A binder for the Gins51 C-terminal domain-containing protein of Thermofilum had to reconcile two kinds of chemistry: the site offered nonpolar side chains on both helices and strands, bordered by polar and charged groups that are costly to bury without a partner. All structures and binding outcomes described here were computed, not measured.

Target sequence: MSSSQVQSALFRELLSGELEPLERDFYRRVYQAVKEAERSGDKATAELLRNSVKLLFLLRLQKVLRKMAEGKETLPNVTDEEKTVIDFIKGVLSSLGEAPVAVKEQTRLQDLEEKSPETRKEESILVAFLKPYPRIVDRETALGPFKAGDLARIPRRIAEELSRENYVEIIG

Starting binder sequence: SEEEIRILREQIERYARILDRAFNLFMEMAMAGEVTREEIERFNRFNERKVGRLEEMIEELERMAAQ

The two are predicted to dock like this:
């Protein structure tokens, strides 16, 4: 089990509205890989694995909760650990009485939707900072300061300038 | 040499922190619905390249330490 395998699973999960297939013992295999990396003194790999698997579990749990709220009785492609969590949640919901898993979707999400970020996308692009960069004053706006590893939507003109000097990588 | 090993180890740790920060920030944006499918695909390729580079650095360190 490598960090790239776990992160590949994470991105497949992110791009899908459904629970993607995972082997039933997937989390146990990742934990074994974390232990192996720790034993070999490879702290970087261990941290990458641990963080990636945590985010994968939370993303999948978010999907589980949404589907349970939609009234779905069974959920395909779950791991052993996820099955345990699902059964526990169902038990709690049953003990709360007559309120079964809600089938009706609340309109609150639609009512609370903010303006699309599309206006920002028209003049700005997403970049990842490879090095720290100080505060930028550009015309009527101020940007930053930025740390290495920051993501930001910045004006295309600035992004291209910083990319040429290897301060950022353009995501798009 | 011991100095080259120390320098490489420090570079690995710094690079891993940078990647971890970018990854976490991106995932926050993605889970909040603040990125497009195209941005997710592009970030996946960016992340794959950077994680691959990190793995190469770790393999080099292991080779140097095995002497």
């Amino acid at each position: 089990m490598s960090s790239s395998q776990v992160q590949s699973a994470l991105f497949r999960e992110l791009l899908s509205g459904e629970l993607e297939p995972l082997e039933r013992d997937f989390y146990r295999r990742v934990y074994q890989a974390v232990k192996e990396a720790e034993r070999s003194g490879d702290k970087a790999t261990a941290e990458l694995l641990r963080n990636s698997v945590k985010l994968l579990f939370l993303l999948r749990l978010q999907k589980v909760l949404r589907k349970m709220a939609e009234g779905k009785e069974t959920l395909p492609n779950v791991t052993d650990e996820e099955k345990t969590v699902i059964d526990f949640i169902k038990g709690v919901l049953s003990s709360l009485g007559e309120a079964p898993v809600a089938v009706k979707e609340q309109t609150r999400l639609q009512d609370l939707e903010e303006k699309s970020p599309e206006t920002r996308k028209e003049e700005s692009i997403l970049v990842a900072f490879l090095k720290p960069y100080p505060r930028i004053v550009d015309r009527e706006t101020a940007l930053g300061p930025f740390k290495a590893g920051d993501l930001a939507r910045i004006p295309r003109r600035i992004a291209e300038e910083l990319s040429r000097e290897n301060y950022v990588e353009i995501i798009g | 040499s011991e100095e080259e090993i120390r320098i490489l180890r420090e570079q690995i740790e710094r690079y891993a922190r940078i990647l971890d920060r970018a990854f976490n920030l991106f995932m926050e944006m993605a889970m909040a619905g603040e990125v497009t499918r195209e941005e997710i695909e592009r970030f996946n390729r960016f992340n794959e390249r950077k994680v691959g580079r990190l793995e190469e650095m770790i393999e080099e360190l292991e080779r140097m330490a095995a002497q």

The 67-residue minibinder presented two helices joined by a loop. Each variant was made from the best design so far, termed the parent sequence, and its mutations were carried forward only if predicted binding improved.

## Positions 36 and 43

Predicted affinity with p.Thr36Glu/p.Phe43Val declined from that of the parent sequence, and no reliable complex emerged. In the binder's second helix, Phe43 had bridged target Phe11, Leu151 and Ile171, whereas loop residue Thr36 had no stable contact. Valine was probably too short for this bridge, although its effect was not isolated.

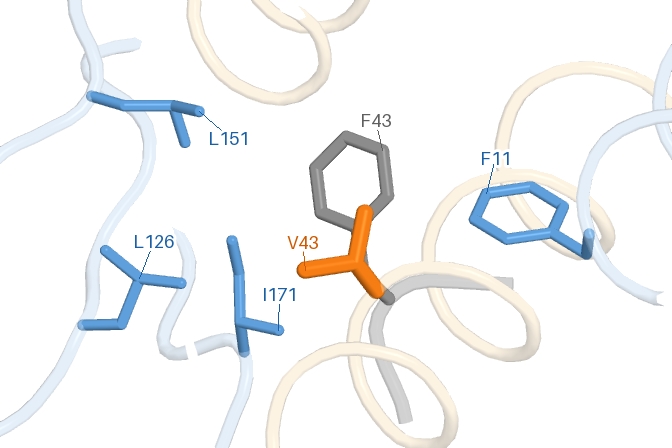
The p.Phe43Val site is shown with the old side chain gray, the new one orange, and target Phe11, Leu126, Leu151 and Ile171 blue. The close-ups each come from a single predicted structure, whose polar contacts are dashed; the discussion ignores those that don't recur across predictions.

## Positions 39 and 40

Carrying p.Glu39Asp/p.Ile40Ala, the binder formed a weaker predicted interaction, with uncertain placement. In the second helix, Glu39 had formed a salt bridge with target Arg153, and Ile40 had covered target Leu14 and Leu15. Shorter side chains may have compromised either contact.

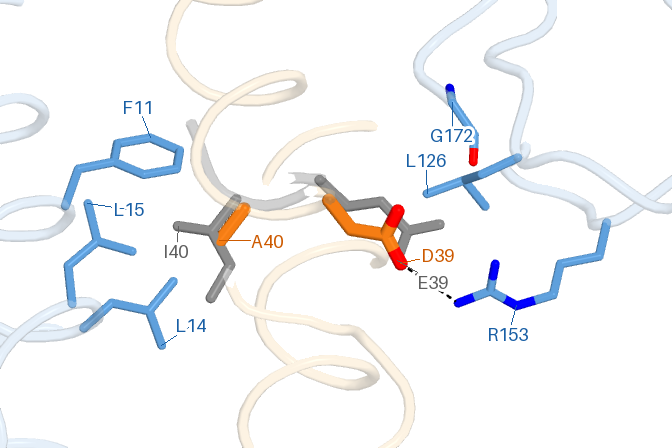
Mutations p.Glu39Asp/p.Ile40Ala appear with target Leu14, Leu15 and Arg153.

## Positions 16 and 43

The binder bearing p.Ala16Glu/p.Phe43Leu was predicted to underperform the parent sequence and could not be placed reliably. First-helix Ala16 had only grazed target Ala44. Leucine kept position 43 nonpolar, suggesting that ring shape mattered, unless the added glutamate was responsible.

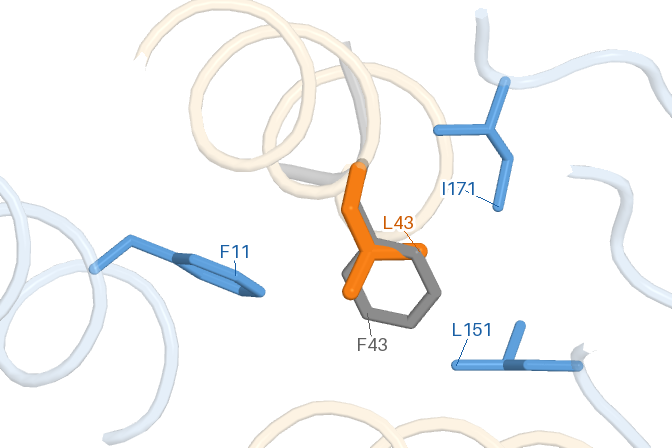
Target Phe11, Leu151 and Ile171 are drawn around p.Phe43Leu.

## Position 26

After p.Phe26Asp, computed affinity was greatly reduced, and no dependable binding geometry was found. Phe26, in the first helix, had rested against target strand residues Leu126 and Leu151. A small carboxylate would cover these poorly and be costly to strip of water.

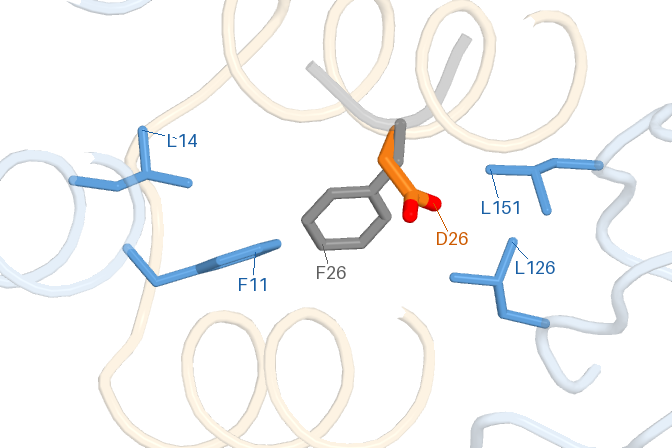
The p.Phe26Asp variant is overlaid on the parent pose beside target Leu126 and Leu151.

## Positions 26 and 35

The prediction for p.Phe26Trp/p.Val35Gln was a large loss, with the complex unresolved. Tryptophan may have been too bulky against target Leu126 and Leu151. Replacing loop residue Val35, which had brushed target Arg153, could also have contributed.

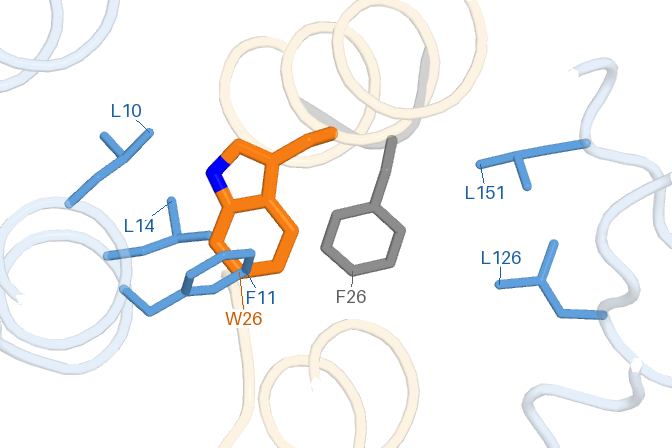
Superposition on the parent pose shows p.Phe26Trp with target Phe11, Leu14, Leu126 and Leu151.

## Positions 20 and 22

The p.Asp20Asn/p.Ala22Ser variant was predicted to associate more readily and became the parent sequence. In the first helix, Asn20 kept the hydrogen bond to target Asn51 without carrying a charge. Ser22 retained the backbone-to-backbone bond with target Gly149 and added a hydrogen bond to that backbone. Either change may have outweighed the contacts lost between binder Met29 and target Leu151, and binder Glu55 and target Ser3.

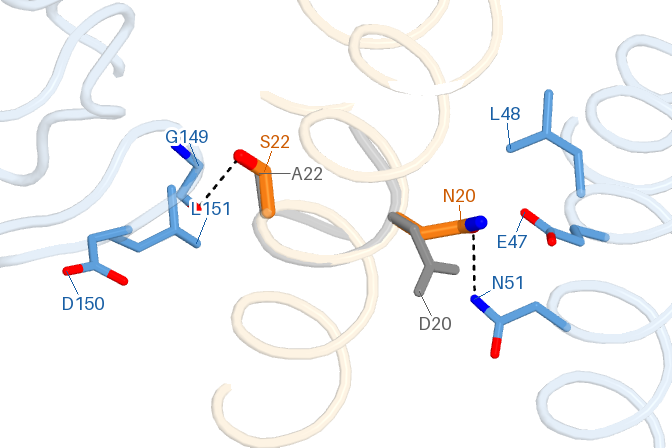
Mutations p.Asp20Asn/p.Ala22Ser appear with target Asn51 and Gly149.

## Position 46

Predicted affinity with p.Phe46Tyr showed essentially no departure from the parent sequence, so Phe46 stayed. Both rings lay against target Ala128, Glu169 and Ile171 from the second helix, and the hydroxyl apparently added little.

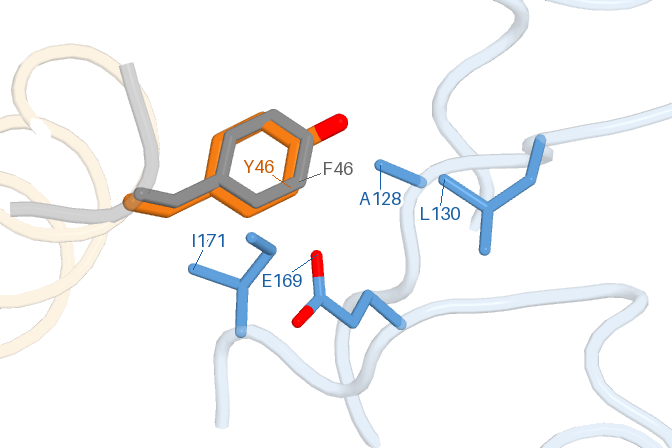
Target Ala128, Leu130, Glu169 and Ile171 are drawn around p.Phe46Tyr.

## Positions 34 and 54

Carrying p.Glu34Tyr/p.Leu54Ala, the binder formed a far weaker modelled interaction. Loop position 34 kept its backbone hydrogen bond to target Arg153, but second-helix position 54 lost its hold on target Leu48. Binder Ala16 and Met29 also parted from target Ala44 and Leu126, respectively. Diminished nonpolar packing was a plausible cause.

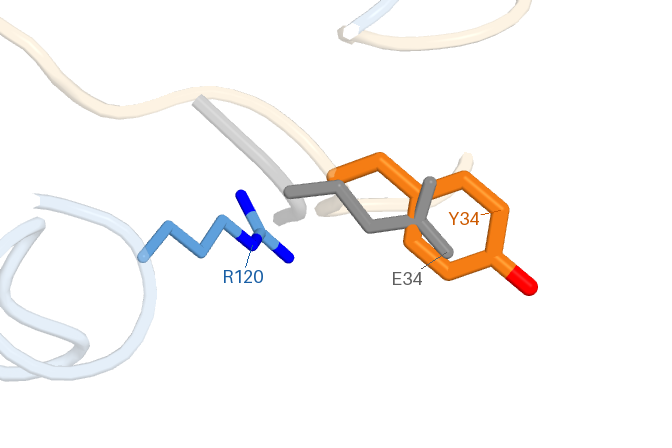
Mutation p.Glu34Tyr is shown with target Arg120.

## Positions 42 and 46

The binder bearing p.Arg42Asp/p.Phe46Leu underperformed the parent sequence in prediction. Second-helix position 42 exchanged packing against target Ile171 for contact with target Gly172, including a hydrogen bond to its backbone. Leu46 still reached target Glu169 but not Ala128 or Ile171, and binder Phe43 left target Leu151. New packing of binder Glu39 against target Ile171 apparently did not compensate.

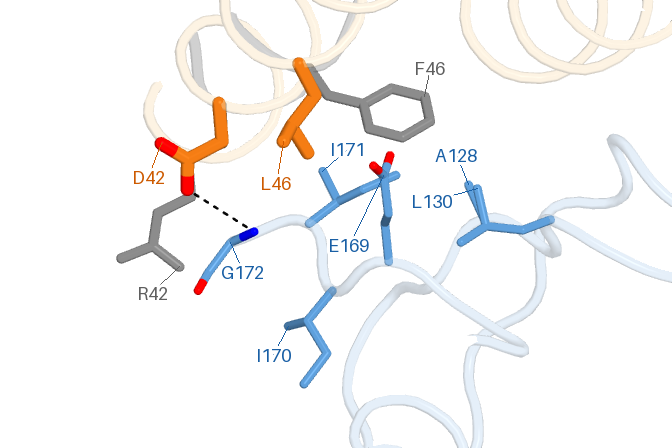
Mutations p.Arg42Asp/p.Phe46Leu appear with target Ala128, Glu169, Ile171 and Gly172.

## Positions 24 and 27

After p.Asn24Leu/p.Met27Ile, computed affinity was about unchanged, and neither first-helix mutation was kept. Leu24 replaced a hydrogen bond to target Asn51 with packing against Leu48 and Asn51. Ile27 retained target Leu10 and Leu55 but lost Leu14. These changes and shifts in neighboring contacts seemed to cancel.

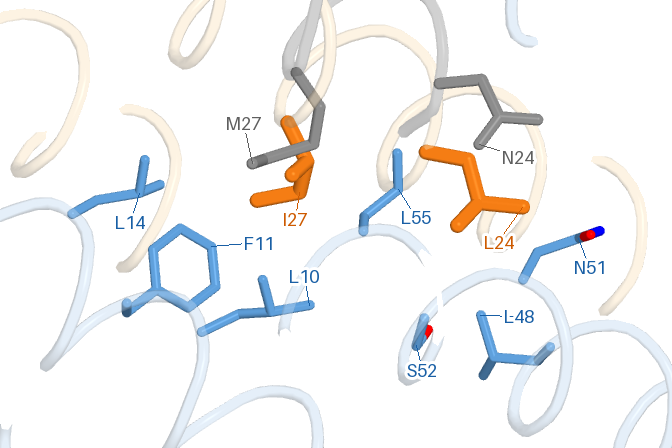
Target Leu10, Leu14, Leu48, Asn51 and Leu55 are drawn around p.Asn24Leu/p.Met27Ile.

## Positions 29 and 41

The prediction for p.Met29Ala/p.Glu41Asp was a loss. First-helix position 29 no longer reached target Leu126, and second-helix position 41 now only skimmed target Leu15. Both truncations probably left leucine surface less well covered.

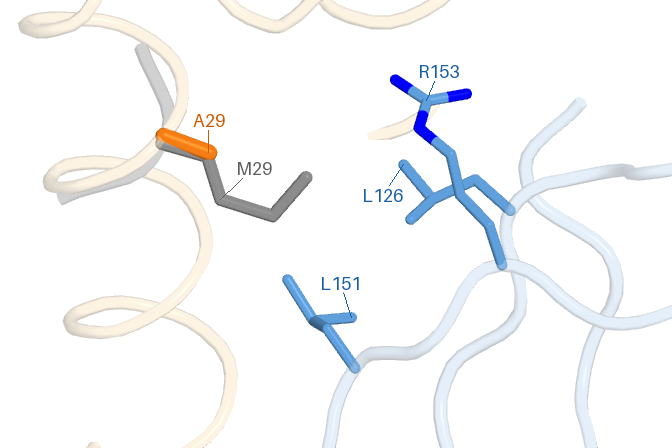
Mutation p.Met29Ala is shown with target Leu126, Leu151 and Arg153.

## Positions 44 and 50

The p.Asn44Lys/p.Lys50Gln variant was expected to associate more readily, and both second-helix mutations were adopted. Lys44, like the asparagine, lay against target Phe11, whose ring may suit its longer hydrocarbon stem. Gln50 gave up a salt bridge to target Glu169 and scarcely met Leu130. Binder Glu13, Asn20 and Met31 gained packing against target Lys43, Asn51 and Leu59, respectively. Contacts at the mutated positions did not themselves explain the gain.

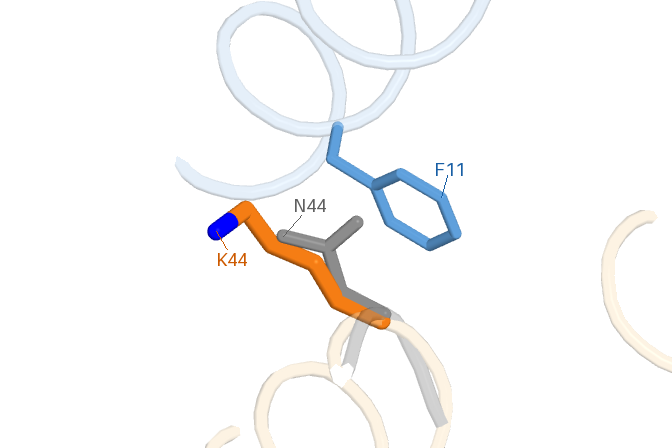
Mutation p.Asn44Lys appears beside target Phe11.

## Positions 18 and 26

Predicted affinity with p.Ile18Ala/p.Phe26Lys declined steeply. In the first helix, position 18 lost target Ala148 and position 26 lost target Leu126 and Leu151, while the binder shifted on the site. As with aspartate, a charge seemed ill suited to these leucines, although Ala18 may have shared responsibility.

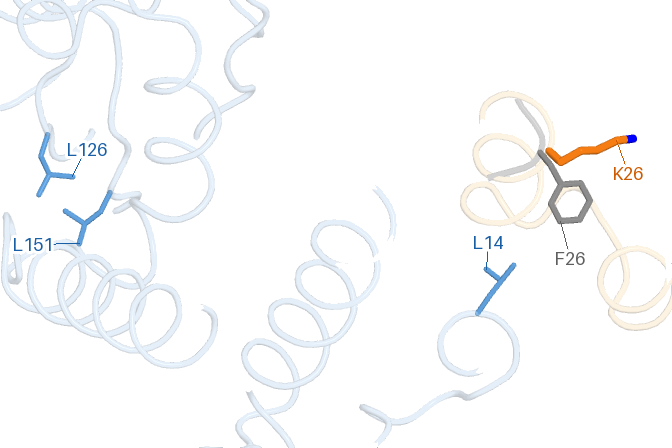
Target Leu14, Leu126 and Leu151 are drawn around p.Phe26Lys.

## Positions 25 and 27

Carrying p.Leu25Ala/p.Met27Val, the binder formed a stronger predicted interaction and became the parent sequence. Ala25 kept target Leu151 but released Asp150, while Val27 kept target Leu55 but released Leu10 and Leu14. Binder Ala30 also left target Leu14, whereas binder Phe23 and Met31 gained target Ser52 and Gln62, respectively. Smaller side chains may have let the first helix settle differently, though the contacts offered no clear explanation.

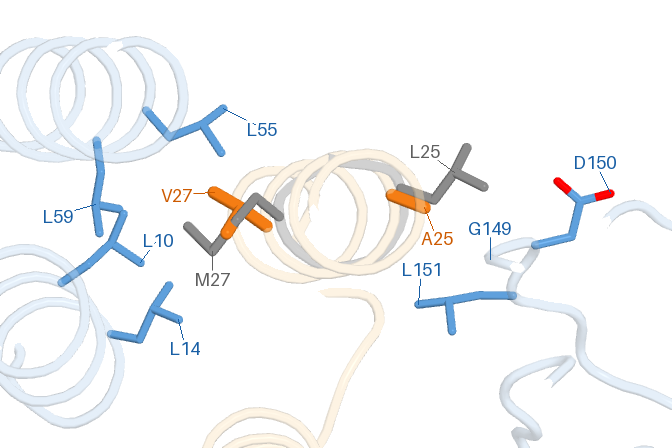
Mutations p.Leu25Ala/p.Met27Val appear with target Leu10, Leu14, Leu55, Asp150 and Leu151.

## Position 35

The binder bearing p.Val35Glu was predicted to underperform the parent sequence severely, with no trustworthy placement. The marginal contact of Val35 with target Arg153 did not account for this. Valine may instead have supported the shape of the binder's loop.

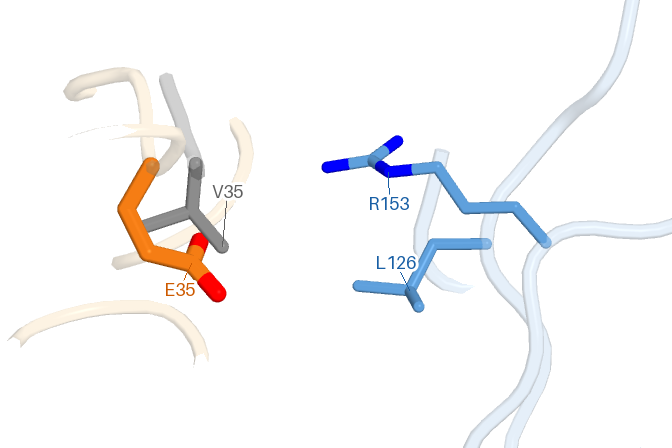
The p.Val35Glu variant is overlaid on the parent pose beside target Leu126 and Arg153.

## Positions 12 and 33

After p.Ile12Val/p.Gly33Tyr, computed affinity was sharply reduced and the binding mode uncertain. First-helix Ile12 had only grazed target Ala44, and Gly33 had no lasting contact, so direct interactions explained little. The loop may have needed backbone angles most accessible to glycine.

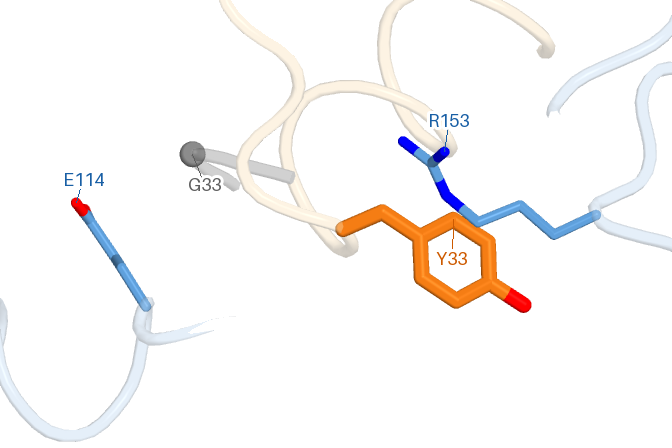
Superposition on the parent pose shows p.Gly33Tyr with target Glu114 and Arg153.

## Position 23

The prediction for p.Phe23Leu was a gain, and the mutation was retained. In the first helix, Leu23 preserved contact with target Leu10, Phe11 and Leu55 while releasing the polar Gln7 and Ser52. Binder Asn24 and Asn47 gained target Leu55 and Phe11, respectively, although binder Arg42 lost a hydrogen bond to the target Ile171 backbone. Leucine probably fitted this nonpolar patch with less crowding.

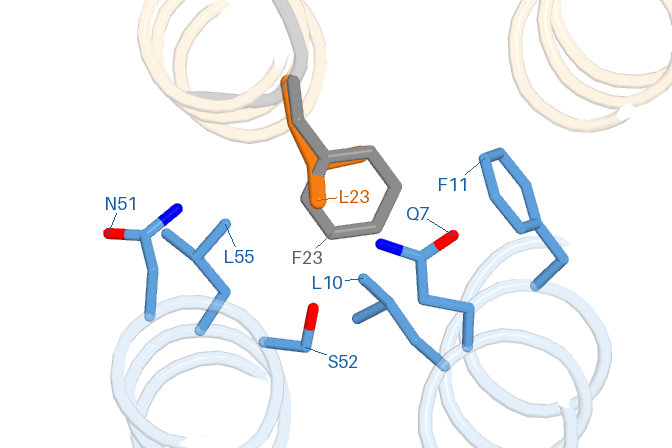
Target Gln7, Leu10, Phe11, Ser52 and Leu55 are drawn around p.Phe23Leu.

## Preferences of the site

The best design combined p.Asp20Asn/p.Ala22Ser/p.Phe23Leu/p.Leu25Ala/p.Met27Val/p.Asn44Lys/p.Lys50Gln. It was predicted to bind far better than the starting design, through a confidently modelled interface.

Final binder sequence: SEEEIRILREQIERYARILNRSLNAFVEMAMAGEVTREEIERFKRFNERQVGRLEEMIEELERMAAQ

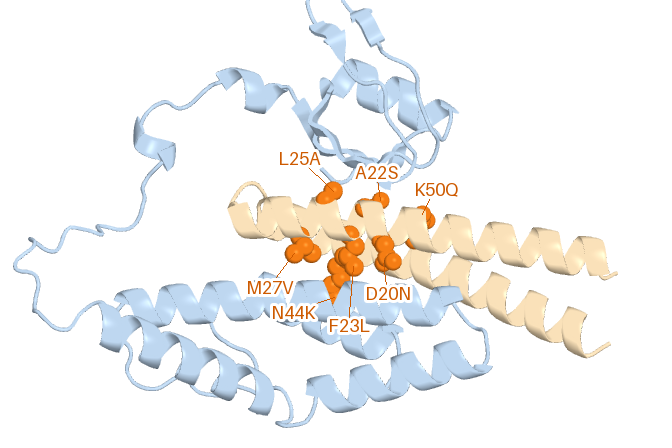
The final complex shows the target in pale blue, the binder in pale orange and the mutated side chains as orange spheres.

The predictions favored a nonpolar binder core: Phe26 against target Leu126 and Leu151, Phe43 spanning target Phe11, Leu151 and Ile171, and phenylalanine or tyrosine at position 46. Elsewhere on the first helix they preferred less bulk, with Leu23 and, tested together, Ala25 and Val27. Asn20 and Ser22 jointly suited hydrogen bonding to target Asn51 and Gly149, and Lys44 was favored in combination with Gln50, despite a sacrificed salt bridge.

The clearest changes to avoid were acidic residues at binder positions 26 and 35. Paired mutations argued more tentatively against lysine or tryptophan at position 26, smaller side chains at 43 and 46, replacing Gly33, and shortening binder Ile18, Met29, Glu39, Ile40, Glu41 or Leu54.